An arginine sits on one helix of our target, the FlgN protein, offering a binder both a positive charge and a long side chain to lean against. Around it lies a helical surface that mixes isoleucines and alanines with polar and charged groups. We approach it with a minibinder of 65 residues.

Here is the target: MVQITLADAIVLRNQIAKRIQELIADRNQVAYVTAPKGEKYDAPAQTVDELSGQLDRVRTQYLQLDYLIHQANVQHTIQWKDQLHSIVTAIELAKQMRGEISALKKFATSDKQSYRSDYGSDTMMITHAQFEPSTYKEKTLQISKQVNRLSSLIEAKNHEIKLHFPEATDYLADE

And here is the starting binder: SRFKRFIRKLREKHKNNPAVLDVLDFFEEEYDALGASEETDKKMIHRVIVLMYQQFGDDTAYFLL

Predicted complex (target, then binder):
């Protein structure tokens, strides 16, 4: 029984996607023949129909593997702060935390007050930060530590989880 | 190295995403500590591809190889 890790499945899905693109390009390469008017031309070694058949088979393998990856992401869980999260939820949490890190870094480098003179205005404008920039360096560090730990838990799960995908042998032999 | 070329392409693709750049910095530091080899390049590339999908929803990193 052929089993691959979730981590290997994600990379394998990319390999199958690459094969799909290669087959599309191969089909395009044989789709048209240009020859002088009135002259016979050689048929291609592989036909459009043959390559379309191969493409259909590989696309089906992609759909099967993609389903297994999504299924694993929904069914398996990570314990985070005394709660169980599906991998799907843990991934979204990490994405939200990394987005927040980006915003907080911007706050951390802000001036508490900055001065601007609007062109065409008689008054100097002052932009007041509605937060203390110096406290946001520490907030950014704390969230960064948390997301690094969460990312490590997700990575560990990617190597623990096994998927049954028998066609993997068609793609994994050539490292 | 193959890993360094891959990371350079990935940085360019995500140059406007500080969160991705921070993660790539982490992997590059780890790579430098491990030392270049064919096996290390392959393993680290694999880890980055998986992470880019799982944590950033980007399943196109593989195609930069």
């Amino acid at each position: 029984m052929v089993q691959i890790t979730l981590a290997d499945a994600i990379v394998l899905r990319n390999q199958i996607a690459k094969r799909i693109q290669e087959l599309i390009a191969d089909r395009n390469q044989v789709a048209y023949v240009t020859a002088p008017k009135g002259e016979k031309y050689d048929a291609p070694a592989q036909t459009v129909d043959e390559l379309s058949g191969q493409l259909d088979r590989v696309r089906t393998q992609y759909l099967q593997l993609d389903y297994l990856i999504h299924q694993a992401n929904v069914q398996h869980t990570i314990q985070w702060k005394d709660q169980l999260h599906s991998i799907v939820t843990a991934i979204e949490l990490a994405k939200q935390m990394r987005g927040e890190i980006s915003a907080l870094k911007k706050f951390a480098t802000s001036d508490k007050q900055s001065y601007r003179s609007d062109y065409g205005s008689d008054t100097m404008m002052i932009t007041h930060a509605q937060f203390e920039p110096s406290t946001y360096k520490e907030k950014t560090l704390q969230i960064s530590k948390q997301v690094n730990r969460l990312s490590s838990l997700i990575e560990a799960k990617n190597h623990e989880i096994k998927l049954h995908f028998p066609e993997a042998t068609d793609y994994l032999a050539d490292e | 190295s193959r890993f360094k070329r891959f990371i350079r392409k990935l940085r360019e693709k995500h140059k406007n995403n500080p969160a991705v750049l921070d993660v790539l910095d982490f992997f590059e530091e780890e790579y430098d500590a491990l030392g270049a080899s064919e096996e290390t390049d392959k393993k680290m590339i694999h880890r980055v591809i998986v992470l880019m999908y799982q944590q950033f929803g980007d399943d196109t990193a593989y195609f930069l190889l």

Every structure and every verdict on binding here comes from computation, not experiment.

That arginine is R98, and at the outset binder residues A19, V23, Q55 and F56 surround it. The binder's third helix also reaches target A7, I10, V11 and E155, while its fourth lies along the target from N14 to K18. Each variant is made from the best design so far, which we call the baseline, and is compared with it.

We begin with H46N/R47E/F56E. Binder H46 rests on target V11, R47 forms a salt bridge with target E155, and F56 lies against target R98. Predicted affinity falls steeply. The binder can no longer be placed reliably, so there are no new contacts to read. A glutamate facing E155 may well be repelled, but we cannot divide the blame among three changes.

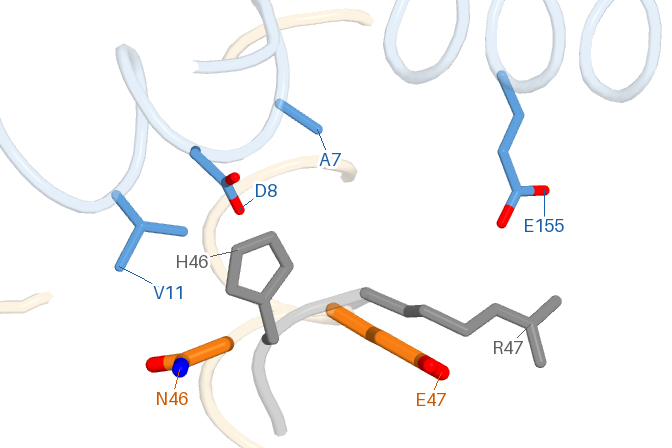
H46N and R47E near target A7, D8, V11 and E155, with old side chains in gray, new ones in orange and target residues in blue. These views use one predicted model apiece and draw its polar contacts as dashes; the description keeps to bonds found in a majority of the models.

Now take Q54W. The binder's glutamine touches target I10 and I91 and hydrogen bonds to N158. The change is predicted to be damaging. Tryptophan keeps I91 and reaches target S151 and I154, but gives up I10 and N158, while binder Q55 loses its bond to S151. The ring is probably too bulky to sit where glutamine does.

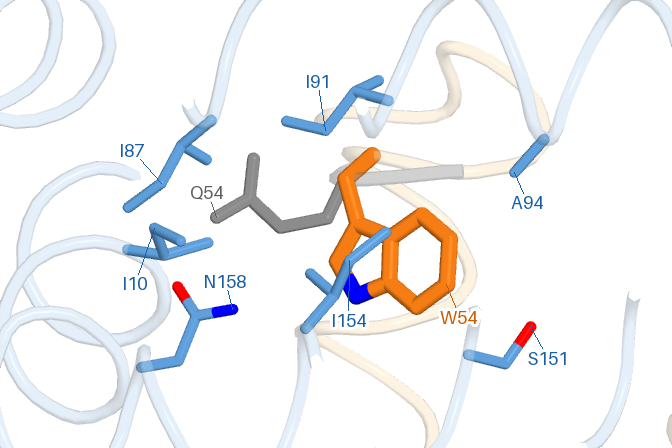
Q54W among target I10, I87, I91, A94, S151, I154 and N158.

Next door, Q55F replaces a glutamine that hydrogen bonds to target R98 and S151. This is predicted to destabilize the complex. Phenylalanine touches both residues but bonds to neither, which suggests that packing alone does not repay the lost polar interactions.

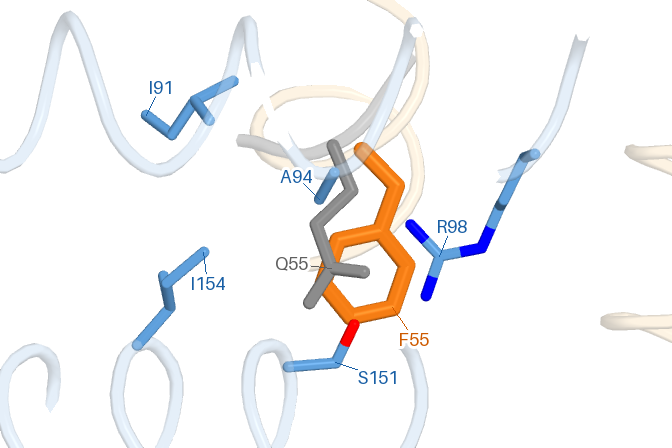
Q55F with target I91, A94, R98, S151 and I154.

What about L51R, at a leucine with no lasting contact with the target? Predicted affinity rises, and this becomes our baseline. The arginine forms a salt bridge with target E155, already the partner of binder R47. It also comes near the positive charge of target R98, but the new pairing apparently outweighs that repulsion.

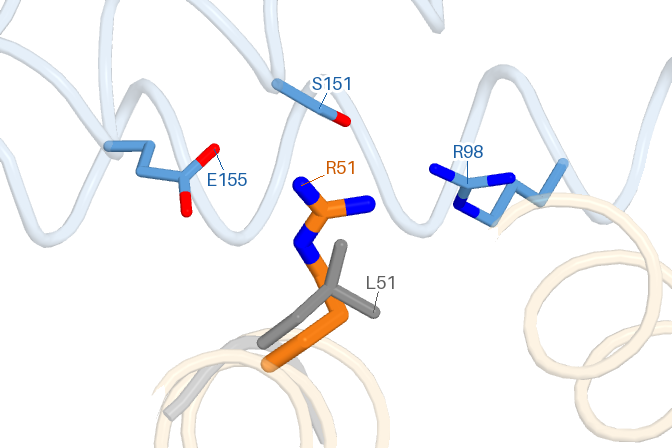
L51R beside target R98, S151 and E155.

Consider H46K/Q55F/T60L. Binder H46 touches target V11, Q55 bonds to R98, and T60 grazes N14. The combination is predicted to be damaging. Lysine finds a salt bridge with target D8, phenylalanine settles on target A94 without the bond to R98, and leucine still only grazes N14. Binder F56 also loses R98. Since Q55F hurts on its own, it is a plausible contributor.

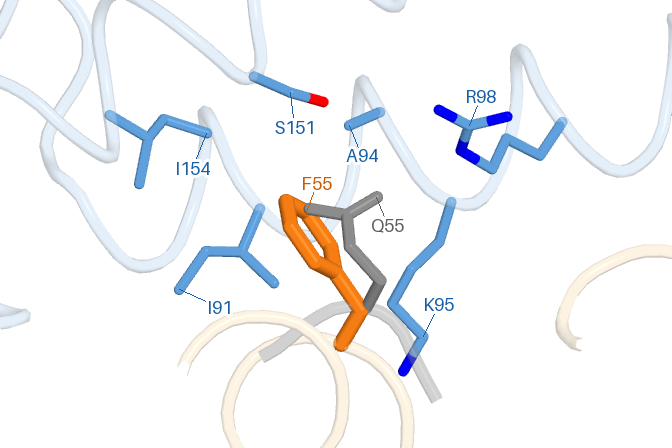
Q55F, one of the three changes, with target I91, A94, K95, R98, S151 and I154.

Staying at that position, Q55E puts an acid in place of the amide bonded to target R98. The change is predicted to stabilize the complex, and we carry it forward. Glutamate forms a salt bridge with R98, hydrogen bonds to target S151 and touches A94. It likely succeeds by keeping glutamine's shape and polarity while adding the charge that complements arginine.

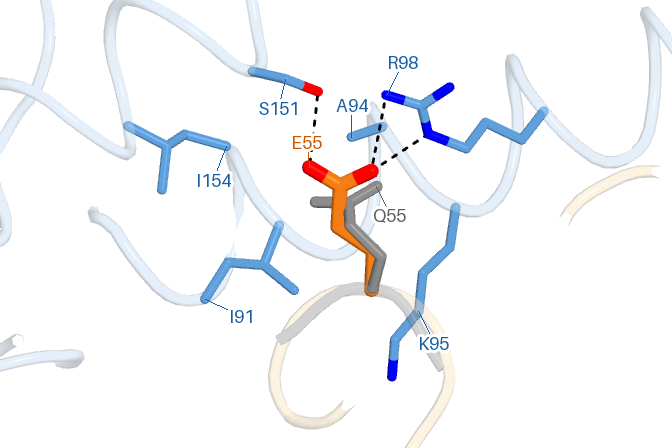
Q55E with target I91, A94, K95, R98, S151 and I154.

K43E reverses a charge on the binder's third helix, at a lysine with no consistent target partner. Predicted affinity is essentially unchanged, so the baseline stays. Glutamate finds no partner either, and the position presumably lies too far from the target for its charge to matter much.

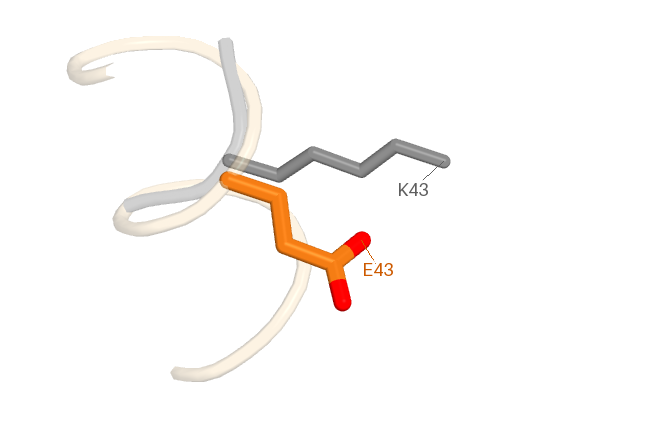
K43E, with no target residue near enough to draw.

On the second helix, A19E replaces an alanine that now just brushes target R98 and S102. It is predicted to be tolerated, with no clear gain, and is not adopted. Glutamate lies against both residues and hydrogen bonds to S102, but forms no salt bridge. Perhaps these contacts only repay the cost of taking the acid out of water.

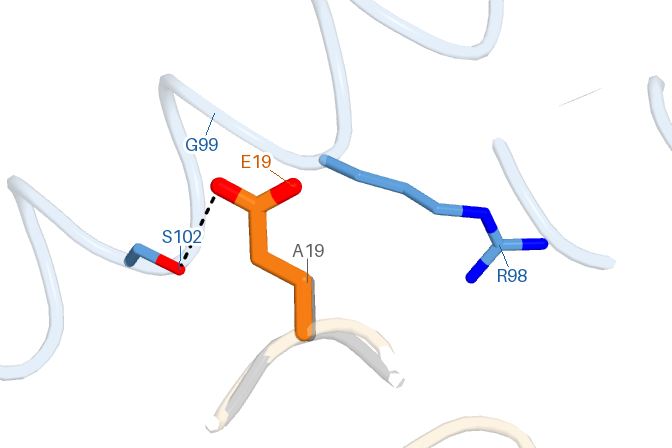
A19E near target R98, G99 and S102.

Move to the fourth helix for Y62Q. The tyrosine lies across target N14, Q15 and K18, with a hydrogen bond to Q15 and a backbone bond to N14. Predicted affinity holds about level, and we keep tyrosine. Glutamine merely skims N14, and binder contacts with target I10, V11 and R13 are lost, while others appear at R98, N148 and S151. The binder seems to shift, trading one side of the site for the other.

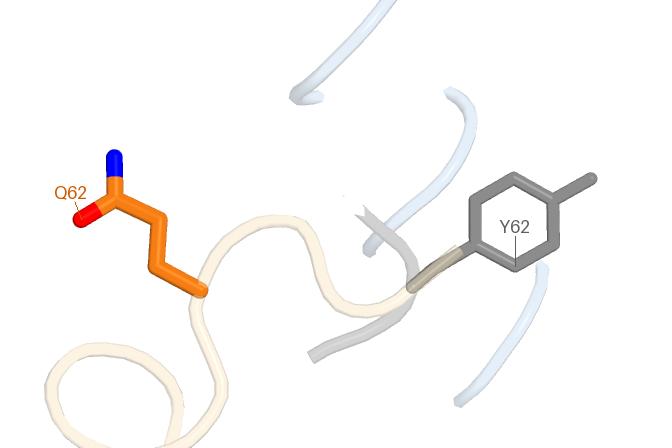
Y62Q, with the old binder laid onto the new pose and no target residue close enough to draw.

Y62E swaps the same tyrosine, along target N14, Q15 and K18, for an acid. This too is predicted to be tolerated, leaving the baseline as it is. Glutamate hardly reaches K18, and the same contacts are traded elsewhere. That repetition suggests the shift comes from removing the ring.

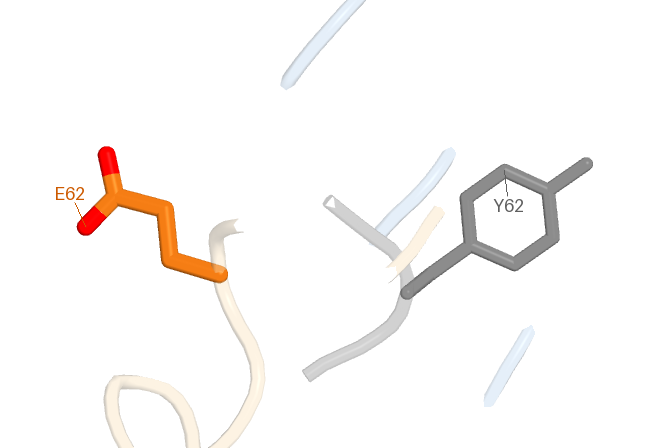
Y62E, with the old binder overlaid on the new pose and no target residue within drawing range.

Next comes A19E/A33K/T60Q. Binder A19 brushes target R98 and S102, A33 has no regular partner, and T60 grazes target N14. Together the changes are predicted to be advantageous, and all three enter the baseline. E19 rests on R98, neither K33 nor Q60 holds a target contact, and binder Q54 gains a hydrogen bond to target N73. That bond may help, but A19E alone is neutral, and we cannot assign the gain to any one change.

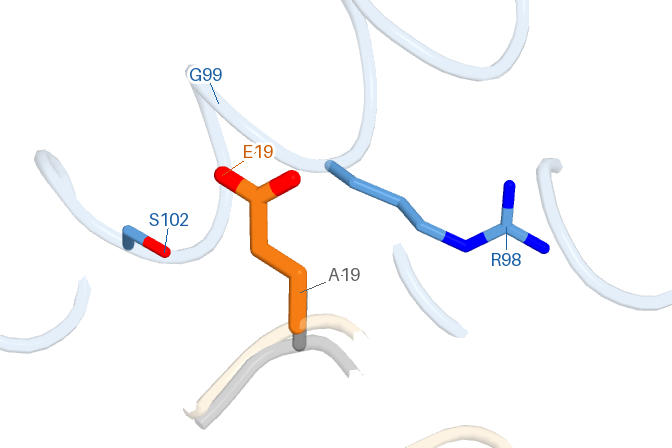
A19E, from the triple variant, with target R98, G99 and S102.

V50I adds a single carbon to a binder valine nestled against target A7 and I10. Predicted affinity falls. Isoleucine keeps both contacts and adds target V11, yet binder Q54 loses I10 and its bond to N73. The likely lesson is that extra bulk in a snug spot can displace a useful neighbor.

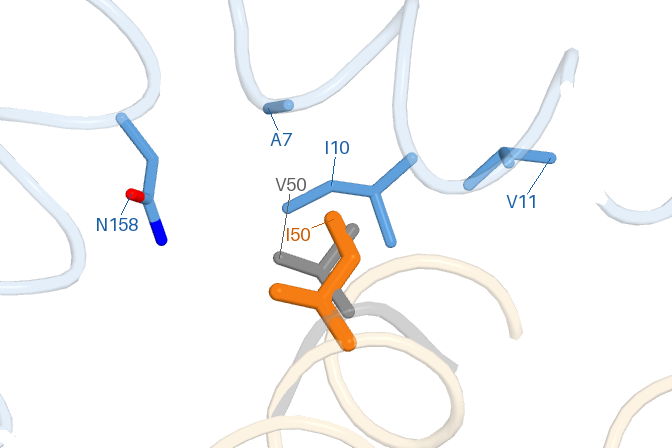
V50I against target A7, I10, V11 and N158.

With R51T we return to the binder arginine that pairs with target E155 and sits near R98. The change is predicted to destabilize the complex severely, and no dependable binding arrangement emerges. Losing the salt bridge is probably only part of the reason, since the starting leucine manages without it. Threonine, short and branched near the backbone, may also unsettle the helix.

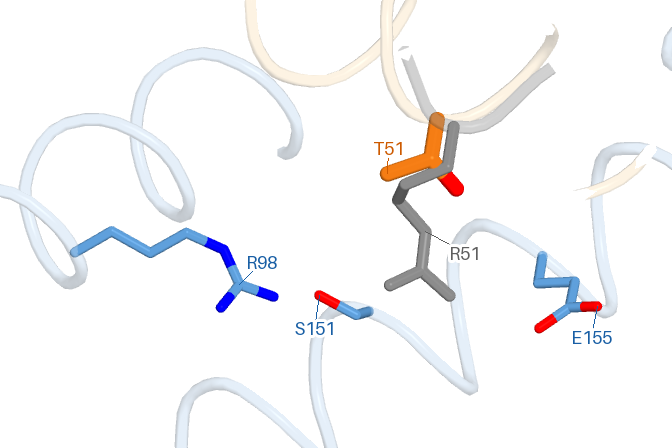
R51T beside target R98, S151 and E155.

Q54F replaces the glutamine that touches target I10 and I91 and now bonds to both N73 and N158. Predicted affinity falls sharply. Phenylalanine contacts all four residues but makes neither hydrogen bond. Taken with tryptophan, this suggests that the pocket needs a polar tip for its asparagines, however greasy its isoleucines make it look.

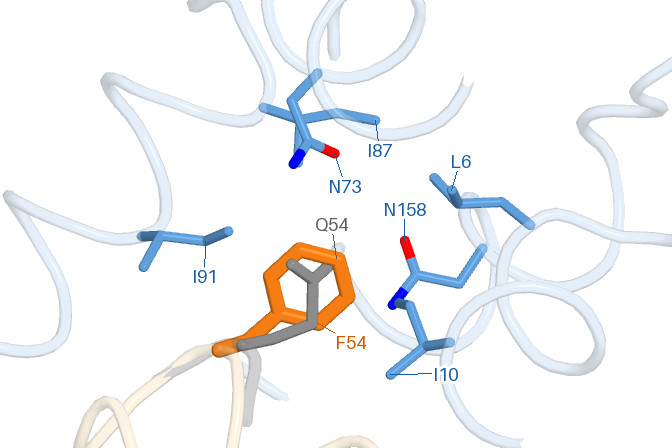
Q54F among target L6, I10, N73, I87, I91 and N158.

Back on the second helix, D22M changes an aspartate that forms a salt bridge with target K105. The variant is predicted to be damaging. Methionine lies against target I101 instead, and binder Q54 loses its bond to N73. A new bond from binder K42 to the backbone of target E175 apparently does not make up for these losses.

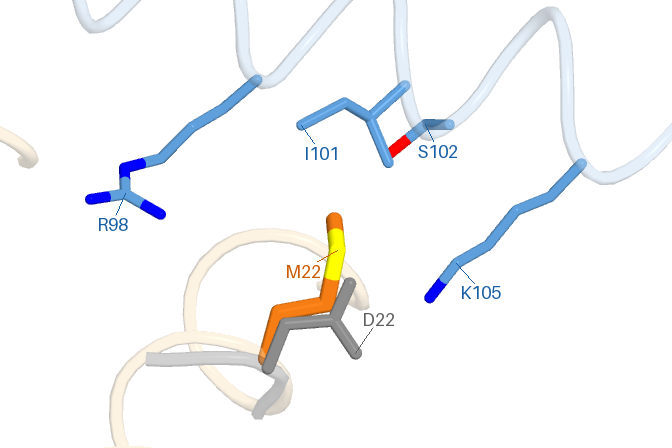
D22M near target R98, I101, S102 and K105.

N17D alters a binder loop, at an asparagine that makes no sustained contact with the target. Predicted affinity rises, and the change joins the baseline. Aspartate has no target partner either, and binder F63 loses its contact with target A17. The contacts do not explain this gain.

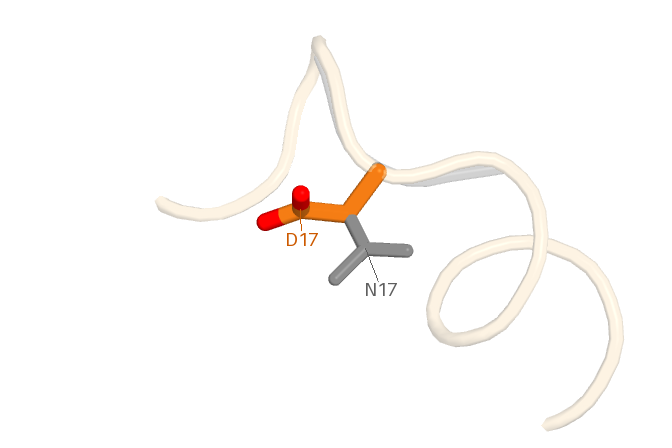
N17D, with no target residue close enough to show.

Then there is F26E, at a second-helix phenylalanine in only faint contact with target N148. This is predicted to be highly damaging. Glutamate touches N148 just as faintly, while binder Y53 loses its hydrogen bond to target R13, Y62 loses V11, and F63 regains A17. The ring may support the binder's own helix packing, which a charge could disturb.

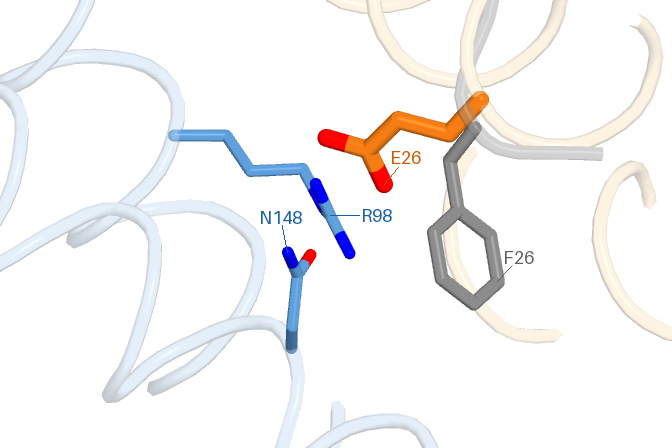
F26E with target R98 and N148.

Now look at E19Y/Y53D/Y62Q. Binder E19 rests on target R98, Y53 touches I10 and bonds to R13, and Y62 covers V11, N14 and Q15. Predicted affinity falls. Y19 spreads over target R98, G99 and S102, D53 keeps I10 and forms a salt bridge with R13, and both D53 and Q62 bond to N14. However, binder V50 loses I10 and Q54 loses N73. Those central losses may outweigh the additions, though no single change can be blamed.

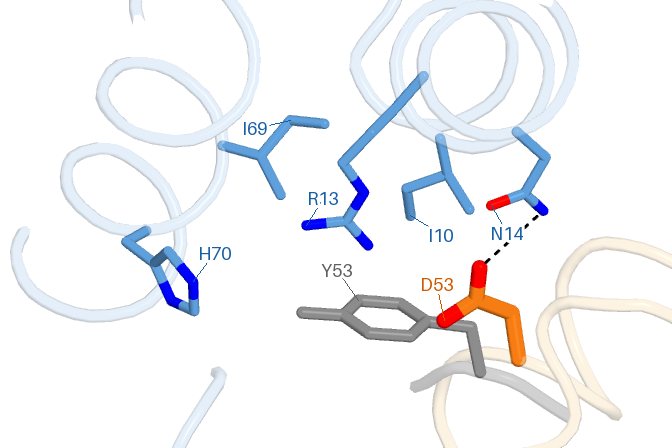
Y53D, one of the three changes, with target I10, R13, N14, I69 and H70.

The best design therefore carries N17D/A19E/A33K/L51R/Q55E/T60Q, and its predicted affinity is far above that of the starting binder.

Its sequence is: SRFKRFIRKLREKHKNDPEVLDVLDFFEEEYDKLGASEETDKKMIHRVIVRMYQEFGDDQAYFLL

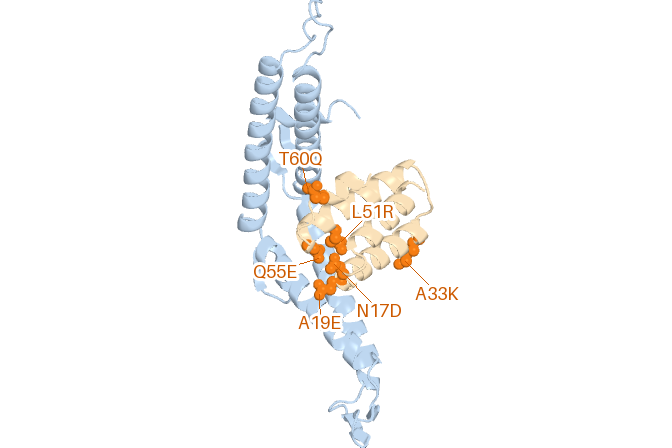
The whole final complex, with the target in pale blue, the binder in pale orange and the side chains that differ from the start as orange spheres.

So what does this target want? The predictions favor a third helix that matches the target's charges: glutamate at binder position 55 for target R98 and S151, and arginine at 51, alongside R47, for target E155. They favor glutamine at 54, which fits between target I10 and I91 while bonding to N73 and N158, and valine over isoleucine at 50, against A7 and I10. On the second helix, they favor aspartate at 22 for target K105 and phenylalanine at 26, despite its scant contact.

Binder H46, Y53 and F56 add rings that lie on target V11, R13 and R98, respectively, although each is changed only in combination. Positions 43 and 62 tolerate the single changes tried. Aspartate at 17 is favored for reasons the contacts leave open, and E19, K33 and Q60 are favored only as a group.

What the predictions disfavor is an aromatic ring at 54 or 55, extra bulk at 50, threonine at 51, an acid at 26, and trading the salt bridge at 22 for hydrophobic contact. On this surface, modelled binding tends to reward a side chain of suitable size and charge more than one that simply touches more of the target.